# Substitutions in a minibinder against a Rieske domain protein

The surface this binder covers is a patch of short strands, bordered by loops and helical turns, where nonpolar side chains lie among polar and charged ones. It belongs to a Rieske domain-containing protein from Actinomycetes.

Target sequence: MTVLDTVPVEGSADIAGPGWTAVCRLIDLAPERGAAALLDGTQVALVRLLDDRVLAVQQHDPFCDAHVLSRGIVGSRLVDGSDVPTIASPMYKQVFDLVTGRCLDRAGKDPVPGLDPDLRTWPVRVVDGTVLVGTDLLGTGGAP

Starting 64-residue minibinder: MKKKEKIFDYDLEEAIKNDIPFQYFINGKYVARFENKKFYIRDLKTGKEEEVSREDFIEKVEQQ

This is the structural model for those sequences.
């Protein structure tokens, strides 16, 4: 019998703490599929992997200037001998590293002028089945 | 000028047109879900889900 009682059990309000937002339960996310979240006016794509890690990248696709990335195809790619989880844009098939946000494959296109080909990422924690997104970056240094 | 990201853009319109399901988690409070040509809002606190009109769905999603 495997006992997994080392993870503290906290209510969602109790575990959200300063700088973290409780977004959903892990069971609300379909494995290997993206879902979109709106966090204080910012759109974030959440991806639950088969091993139950949850990763967060910007929803905005800089190659088509649209908020589409959560509908992308989740996969993996070997990078320097390691499998990294990826998402491919549903529009023009750019492939992004879900951990770092780096664009791994531009699919022969440049981003919209003035936009970064790499994606913003947010820290994510899963605590007692609750998905928390680190939102300090959402509330700091906003546009004028 | 403060620019808000538009949520209902080309991609969501295409998903609706092609009956492609999607969902949005809104501020940890609601889930806006589209499936089988219908629009739903679920309150995450109560778990209650309600079918809504397209117009009410858009309004809920575009609010923060």
């Amino acid at each position: 019998m495997t006992v997994l009682d080392t993870v503290p059990v906290e209510g969602s309000a109790d575990i959200a703490g300063p700088g973290w937002t409780a977004v959903c339960r892990l069971i609300d996310l379909a494995p290997e599929r993206g879902a979109a979240a709106l966090l204080d006016g910012t759109q974030v794509a959440l991806v639950r992997l088969l091993d139950d890690r949850v990763l967060a990248v910007q929803q905005h696709d800089p190659f088509c200037d649209a908020h589409v990335l959560s509908r992308g195809i989740v996969g993996s790619r070997l990078v320097d001998g390691s499998d990294v989880p990826t998402i491919a844009s549903p529009m023009y098939k750019q492939v992004f590293d879900l951990v770092t946000g780096r664009c791994l494959d531009r699919a022969g296109k440049d981003p919209v002028p003035g936009l970064d080909p790499d994606l913003r990422t947010w820290p994510v924690r899963v605590v007692d089945g609750t998905v928390l997104v680190g939102t300090d970056l959402l509330g700091t240094g906003g546009a004028p | 000028m403060k620019k808000k990201e538009k949520i209902f853009d080309y991609d969501l319109e295409e998903a609706i047109k092609n009956d492609i399901p999607f969902q949005y988690f809104i501020n940890g409070k609601y889930v806006a879900r589209f499936e089988n040509k219908k629009f739903y809002i679920r309150d995450l606190k109560t778990g209650k889900e309600e079918e809504v009109s397209r117009e009410d769905f858009i309004e809920k999603v575009e609010q923060q």

All structures here are computed, and the effects on binding are estimates that no experiment has tested. Each trial modifies the best design so far, called the parent sequence, and is compared with it.

## 1. Ala15 and Phe25

The first trial puts glutamine in place of Ala15 and arginine in place of Phe25. Ala15 grazes target Arg71. Phe25, on the binder's first strand, rests against target Val23, Cys24, Asp28, Leu29, Ala35 and Ala37, while its backbone hydrogen-bonds to Ala36 and Leu38.

The pair is expected to reduce affinity and is dropped. No reliable pose emerges. Arginine's charge may suit this largely nonpolar patch poorly, though glutamine could contribute.

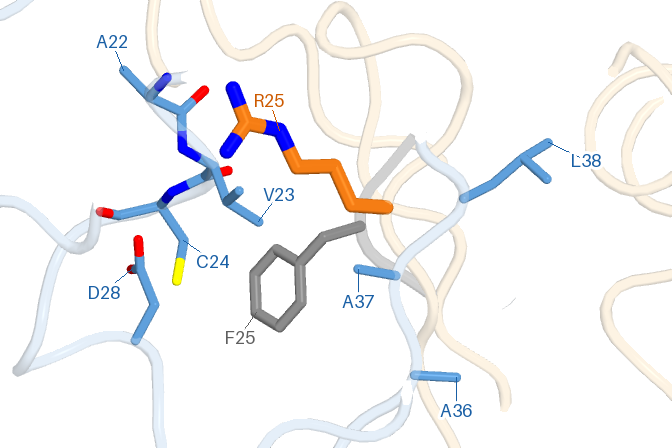
Arginine (new, orange) in place of Phe25 (old, gray), overlaid on the earlier pose near target Val23, Cys24 and Asp28 (blue). Dashes in these pictures mark polar contacts in a single prediction; the text follows the consensus of the predictions, so the two can differ.

## 2. Asn27 and Arg42

Here aspartate stands in place of Asn27, a loop residue hydrogen-bonded to the backbone of target Leu38 and Asp40. Lysine goes in place of Arg42, which forms a salt bridge with target Asp28.

Expected affinity is essentially unchanged, so the parent sequence stays. Lysine preserves the positive charge, but the pose is too uncertain to show whether the bridge survives.

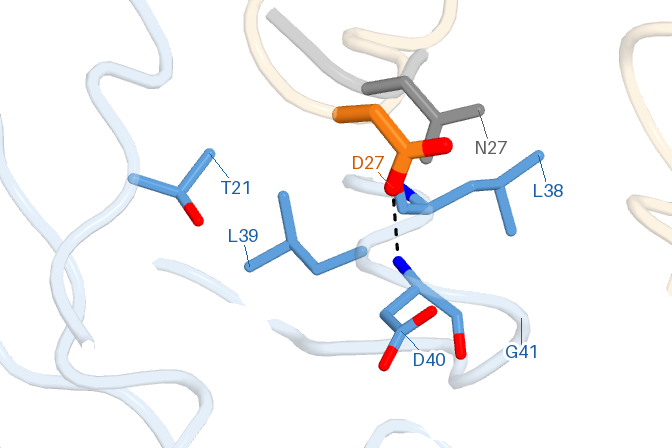
Aspartate in place of Asn27, near target Leu38 and Asp40.

## 3. Glu5 and Phe25

This variant has alanine in place of Glu5 and aspartate in place of Phe25. Glu5, in the binder's opening loop, touches target His67 and hydrogen-bonds to the backbone of Gln43; Phe25 covers the nonpolar patch.

Together they are expected to reduce affinity and are discarded. The binder's placement is unresolved, but aspartate would plausibly lose the ring's packing and repel target Asp28.

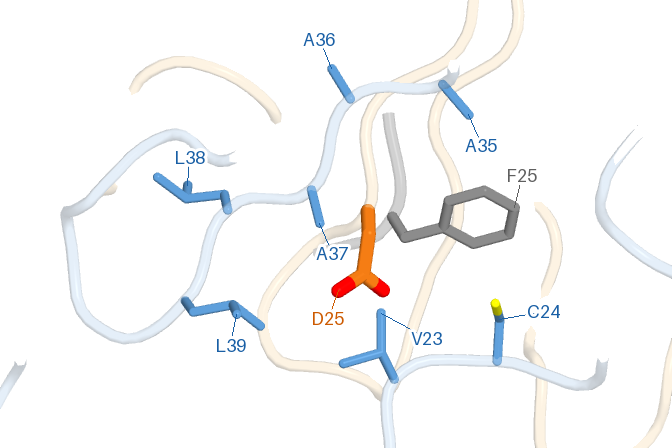
Aspartate in place of Phe25, overlaid on the earlier pose near target Val23, Cys24 and Ala35.

## 4. Ile7

Glutamate goes in place of Ile7, a loop residue lying against target Leu38 and Gln43.

Affinity is expected to fall, and isoleucine stays. No dependable pose results. The likely cost is setting a carboxylate, which prefers water, against leucine.

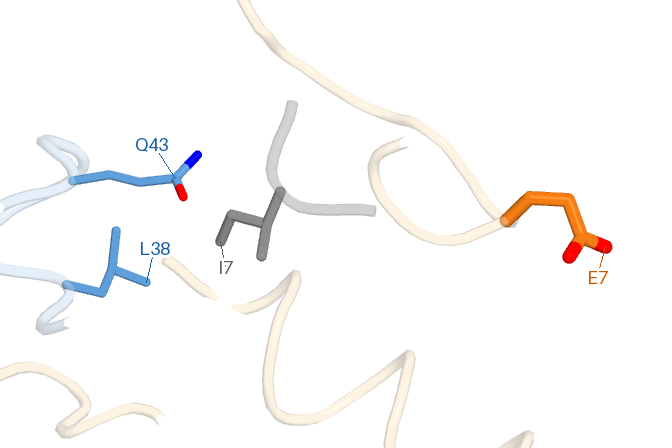
Glutamate in place of Ile7, overlaid on the earlier pose beside target Leu38 and Gln43.

## 5. Glu5 and Gln23

Next come phenylalanine in place of Glu5, which contacts target Gln43 and His67, and glycine in place of Gln23, a strand residue hydrogen-bonded to the backbone of target Asp28 and Ala36.

This combination is expected to reduce affinity and is set aside. Its pose is uncertain. Flexible glycine may loosen the strand, although either substitution could be responsible.

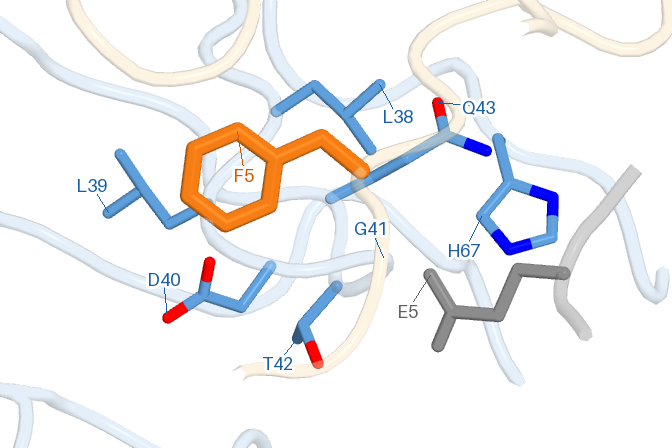
Phenylalanine in place of Glu5, overlaid on the earlier pose near target Gln43 and His67.

## 6. Ala15 and Phe25

Glutamine again appears in place of Ala15, near target Arg71, now with histidine in place of Phe25 on the nonpolar patch.

Lower affinity is expected, leaving the parent sequence intact. The model finds no convincing arrangement. Histidine's ring may be too polar, but glutamine, shared with trial 1, remains a suspect.

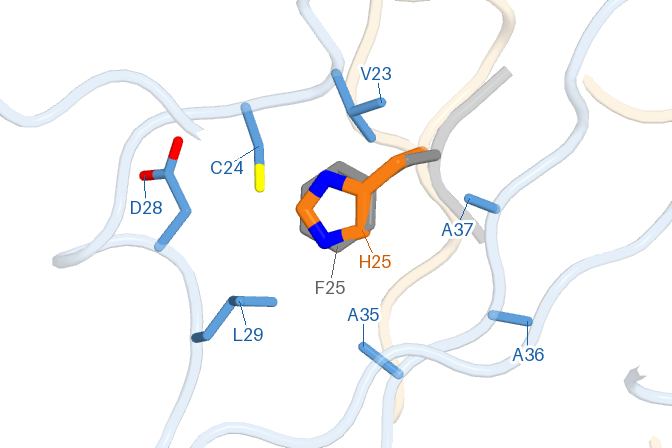
Histidine in place of Phe25, near target Cys24, Leu29 and Ala35.

## 7. Lys3 and Ile7

This trial puts arginine in place of Lys3, which has no stable target contact, and valine in place of Ile7, beside target Leu38 and Gln43.

The substitutions are expected to enhance affinity, and both enter the parent sequence. Arg3 remains uninvolved, while Val7 packs against Leu38 alone. Binder Gln23 loses its hydrogen bonds, and Phe25 loses touch with target Val23. A smaller nonpolar residue may fit better, but these losses leave the gain unexplained.

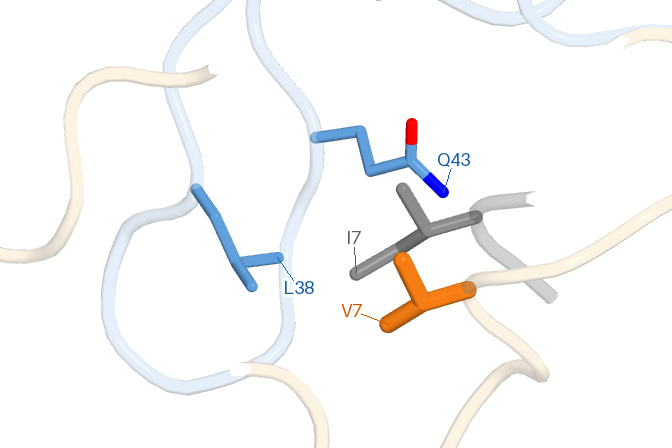
Valine in place of Ile7, beside target Leu38 and Gln43.

## 8. Tyr24 and Gln64

Lysine goes in place of Tyr24, which lies against target Ala36 and Gln43 and hydrogen-bonds to the latter. Leucine goes in place of the binder's terminal Gln64, which touches target Leu38.

A large drop in affinity is expected, so neither is kept. No trustworthy pose remains. Lysine probably cannot reproduce tyrosine's flat surface and hydroxyl, though its effect is not isolated.

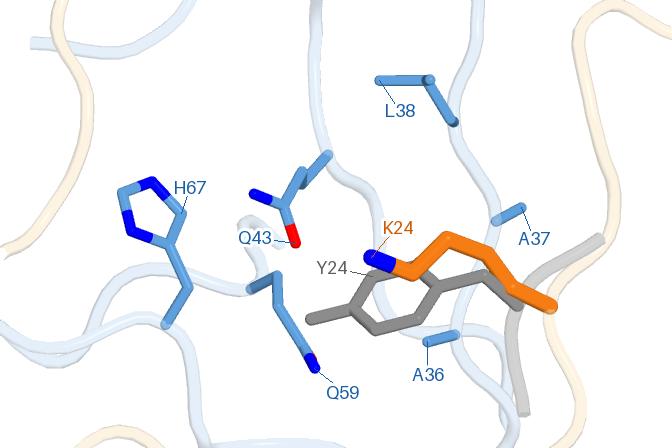
Lysine in place of Tyr24, near target Ala36 and Gln43.

## 9. Val7 and Gln23

Isoleucine returns in place of Val7, against target Leu38, alongside valine in place of Gln23, which now only brushes target Ala36.

The pair is expected to reduce affinity and is rejected. The pose is indeterminate. The result fits a preference for valine at position 7, but losing Gln23 could also explain it.

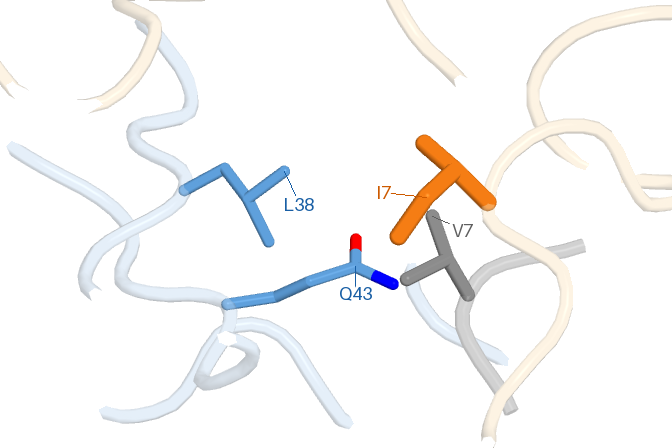
Isoleucine in place of Val7, beside target Leu38 and Gln43.

## 10. Asp11

Serine goes in place of Asp11, on the binder's first helix. The aspartate touches target Val68 and forms a salt bridge with Arg71.

Serine is expected to enhance affinity and is carried forward. It only skims target Ala66, His67, Val68 and Arg71, and binder Gln64 leaves target Leu38. Perhaps the salt bridge did not repay the cost of stripping water from aspartate next to Val68.

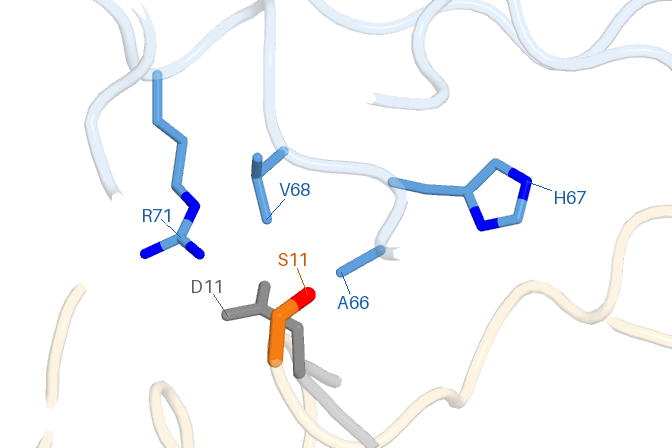
Serine in place of Asp11, near target Val68 and Arg71.

## 11. Phe25

Aspartate is now tried alone in place of Phe25, whose ring contacts target Cys24, Asp28, Ala35 and Ala37.

This is expected to reduce affinity sharply, and phenylalanine stays. No credible pose is found. Here the loss belongs to position 25, probably through forfeited packing and a negative charge near target Asp28.

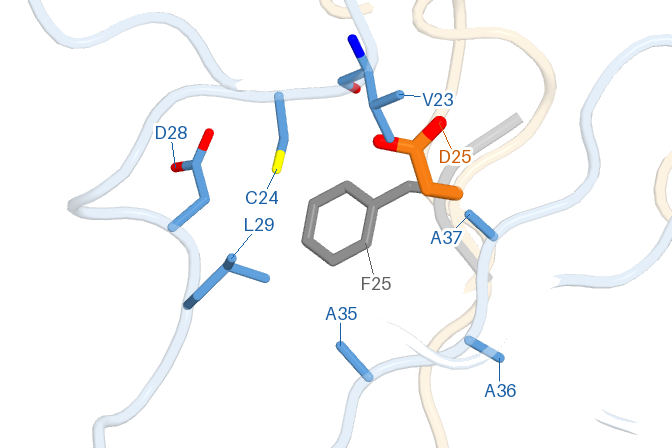
Aspartate in place of Phe25, overlaid on the earlier pose near target Cys24, Asp28 and Ala35.

## 12. Ile16 and Val31

The binder receives valine in place of Ile16, in its first helix, and alanine in place of Val31, in its second strand. Neither original residue consistently touches the target.

Enhanced affinity is expected, and both join the parent sequence. The new residues also lack steady contacts. However, binder Ser11 gains hydrogen bonds to target Arg71 and Ala15 packs against it, while binder Asp9 releases target Ala66 and His67. The smaller side chains may let the helix settle differently.

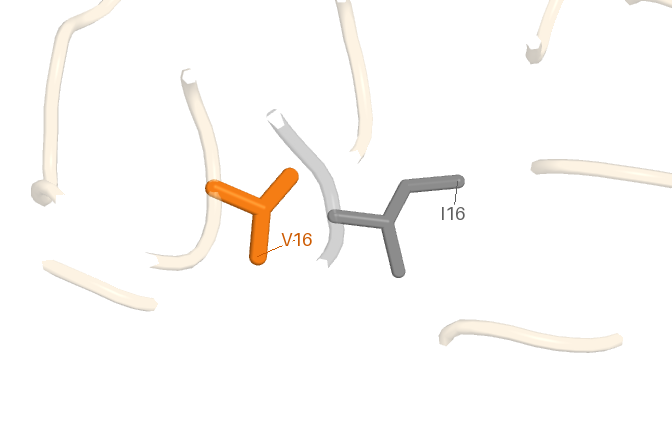
Valine in place of Ile16, with no target residue close enough to draw.

## 13. Pro21 and Phe25

This trial places tyrosine in place of Pro21, a loop residue just reaching target Arg33, and methionine in place of Phe25 on the nonpolar patch.

Little change in affinity is expected, and the parent sequence stands. Tyr21 leans on target Arg33. Met25 keeps the backbone bonds and touches target Val23, Cys24, Asp28 and Ala37. Binder Leu44 reaches target Cys24, but Ser11 loses its bonds to target Arg71, and Tyr24 its bond to target Gln59. Nonpolar bulk may suffice at position 25, unless Tyr21 masks a loss.

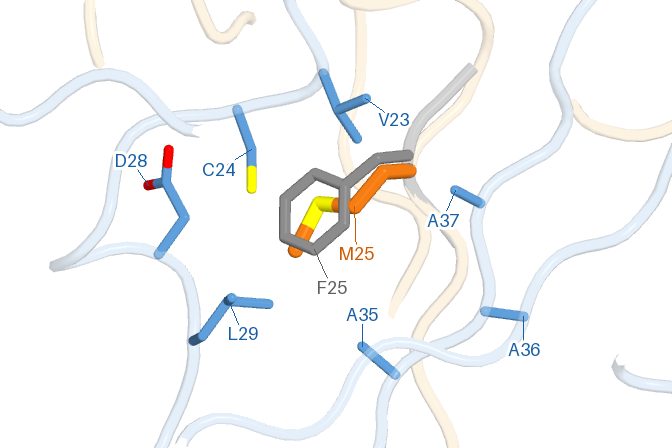
Methionine in place of Phe25, near target Val23, Cys24 and Ala37.

## 14. Glu5 and Glu13

Asparagine goes in place of Glu5, in the opening loop, and aspartate in place of Glu13, in the first helix. Neither glutamate holds a steady target contact in this parent sequence.

The pair is expected to enhance affinity and is adopted. Neither newcomer engages the target, but the backbone of binder Val7 bonds to target Gln43, and binder Asp9 regains target Ala66 and the His67 backbone. Some contacts with target Arg71 and Leu38 disappear. The benefit may come indirectly, from a repositioned loop.

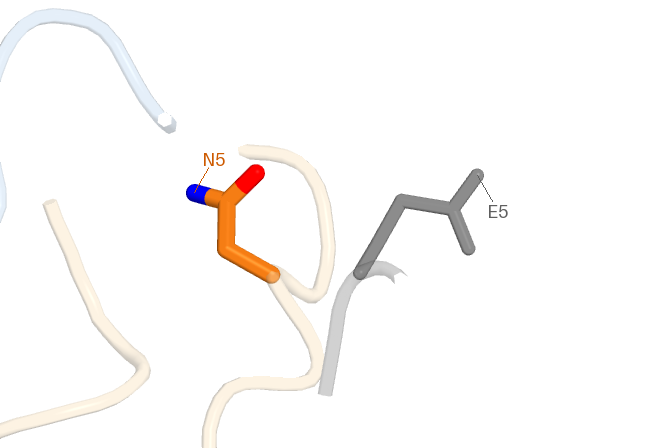
Asparagine in place of Glu5, with the old binder overlaid on the new pose and no target residue close enough to draw.

## 15. Tyr10 and Glu14

The first helix takes phenylalanine in place of Tyr10 and tyrosine in place of Glu14. Tyr10 rests on target Ala66 and hydrogen-bonds to the backbone of Cys64; Glu14 has no lasting contact.

Affinity is expected to fall substantially, so both are dropped. Phe10 still touches target Ala66 but cannot make the hydrogen bond. Tyr14 grazes target Arg71, and Val7 gains packing against target Gln43. The missing hydroxyl is a likely cause, though Tyr14 may contribute.

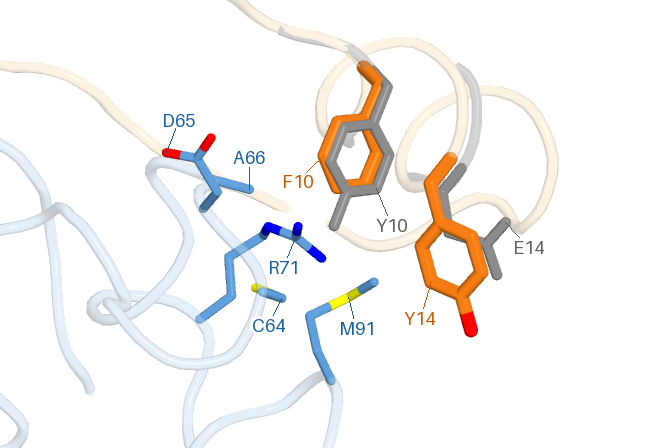
Phenylalanine in place of Tyr10 and tyrosine in place of Glu14, near target Cys64, Ala66 and Arg71.

## 16. Tyr24 and Glu62

Phenylalanine goes in place of Tyr24, which contacts target Ala36 and hydrogen-bonds to Gln43. Asparagine goes in place of Glu62, a second-helix residue without steady target contact.

These are expected to reduce affinity greatly and are not retained. Phe24 packs against target Ala36 and Leu38 but loses Gln43, while Asn62 stays uninvolved. Binder Gln64 regains target Leu38, but Val7 and Asp9 lose hydrogen bonds to target Gln43 and His67. The hydroxyl may help organize this polar network, although it is not tested alone.

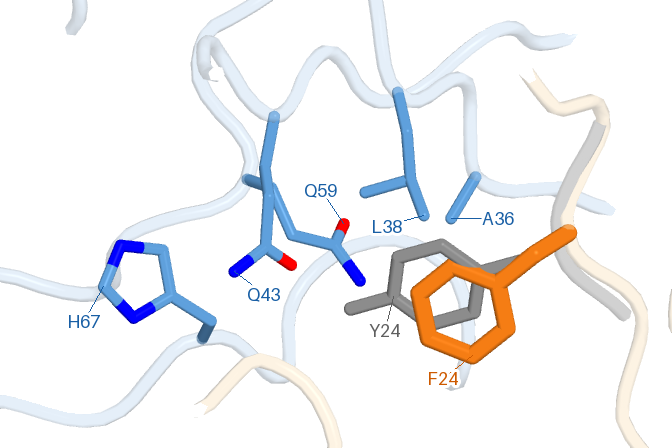
Phenylalanine in place of Tyr24, near target Ala36, Leu38 and Gln43.

## What the target favors

The best design comes from trial 14, with a confidently modeled interface and much higher expected affinity than the start. It carries Arg3, Asn5, Val7, Ser11, Asp13, Val16 and Ala31.

Final sequence: MKRKNKVFDYSLDEAVKNDIPFQYFINGKYAARFENKKFYIRDLKTGKEEEVSREDFIEKVEQQ

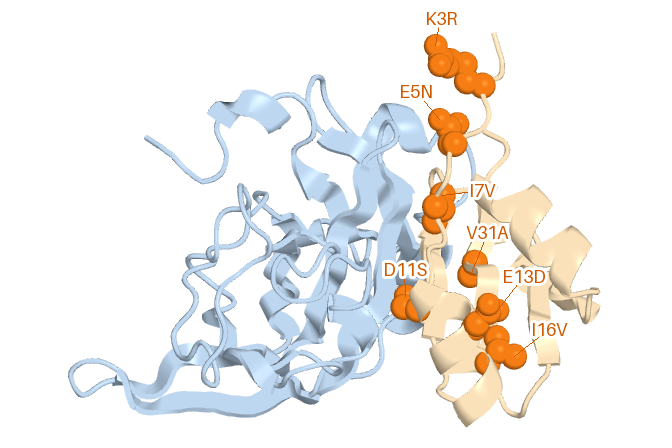
The final complex, with the target pale blue, the binder pale orange and side chains that differ from the start as orange spheres.

The predictions favor a binder strand whose Gln23 and Phe25 pair with the target backbone at Ala36 and Leu38. Position 25 suits a large nonpolar side chain, phenylalanine or possibly methionine, against target Cys24 and its neighbors. Position 7 suits a compact nonpolar residue against target Leu38. Tyrosines appear preferred at binder positions 10 and 24, bonding to target Cys64 and Gln43 respectively, and serine outperforms aspartate at position 11.

Around these, binder Asp9 bonds to target His67, Phe22 packs against target Arg71, and Arg42 bridges to target Asp28 despite the nearby like charge of target Arg25. The predictions argue against acidic residues at binder positions 7 and 25 and, less directly, against other polar residues at 25 or removing the hydroxyl of either interface tyrosine.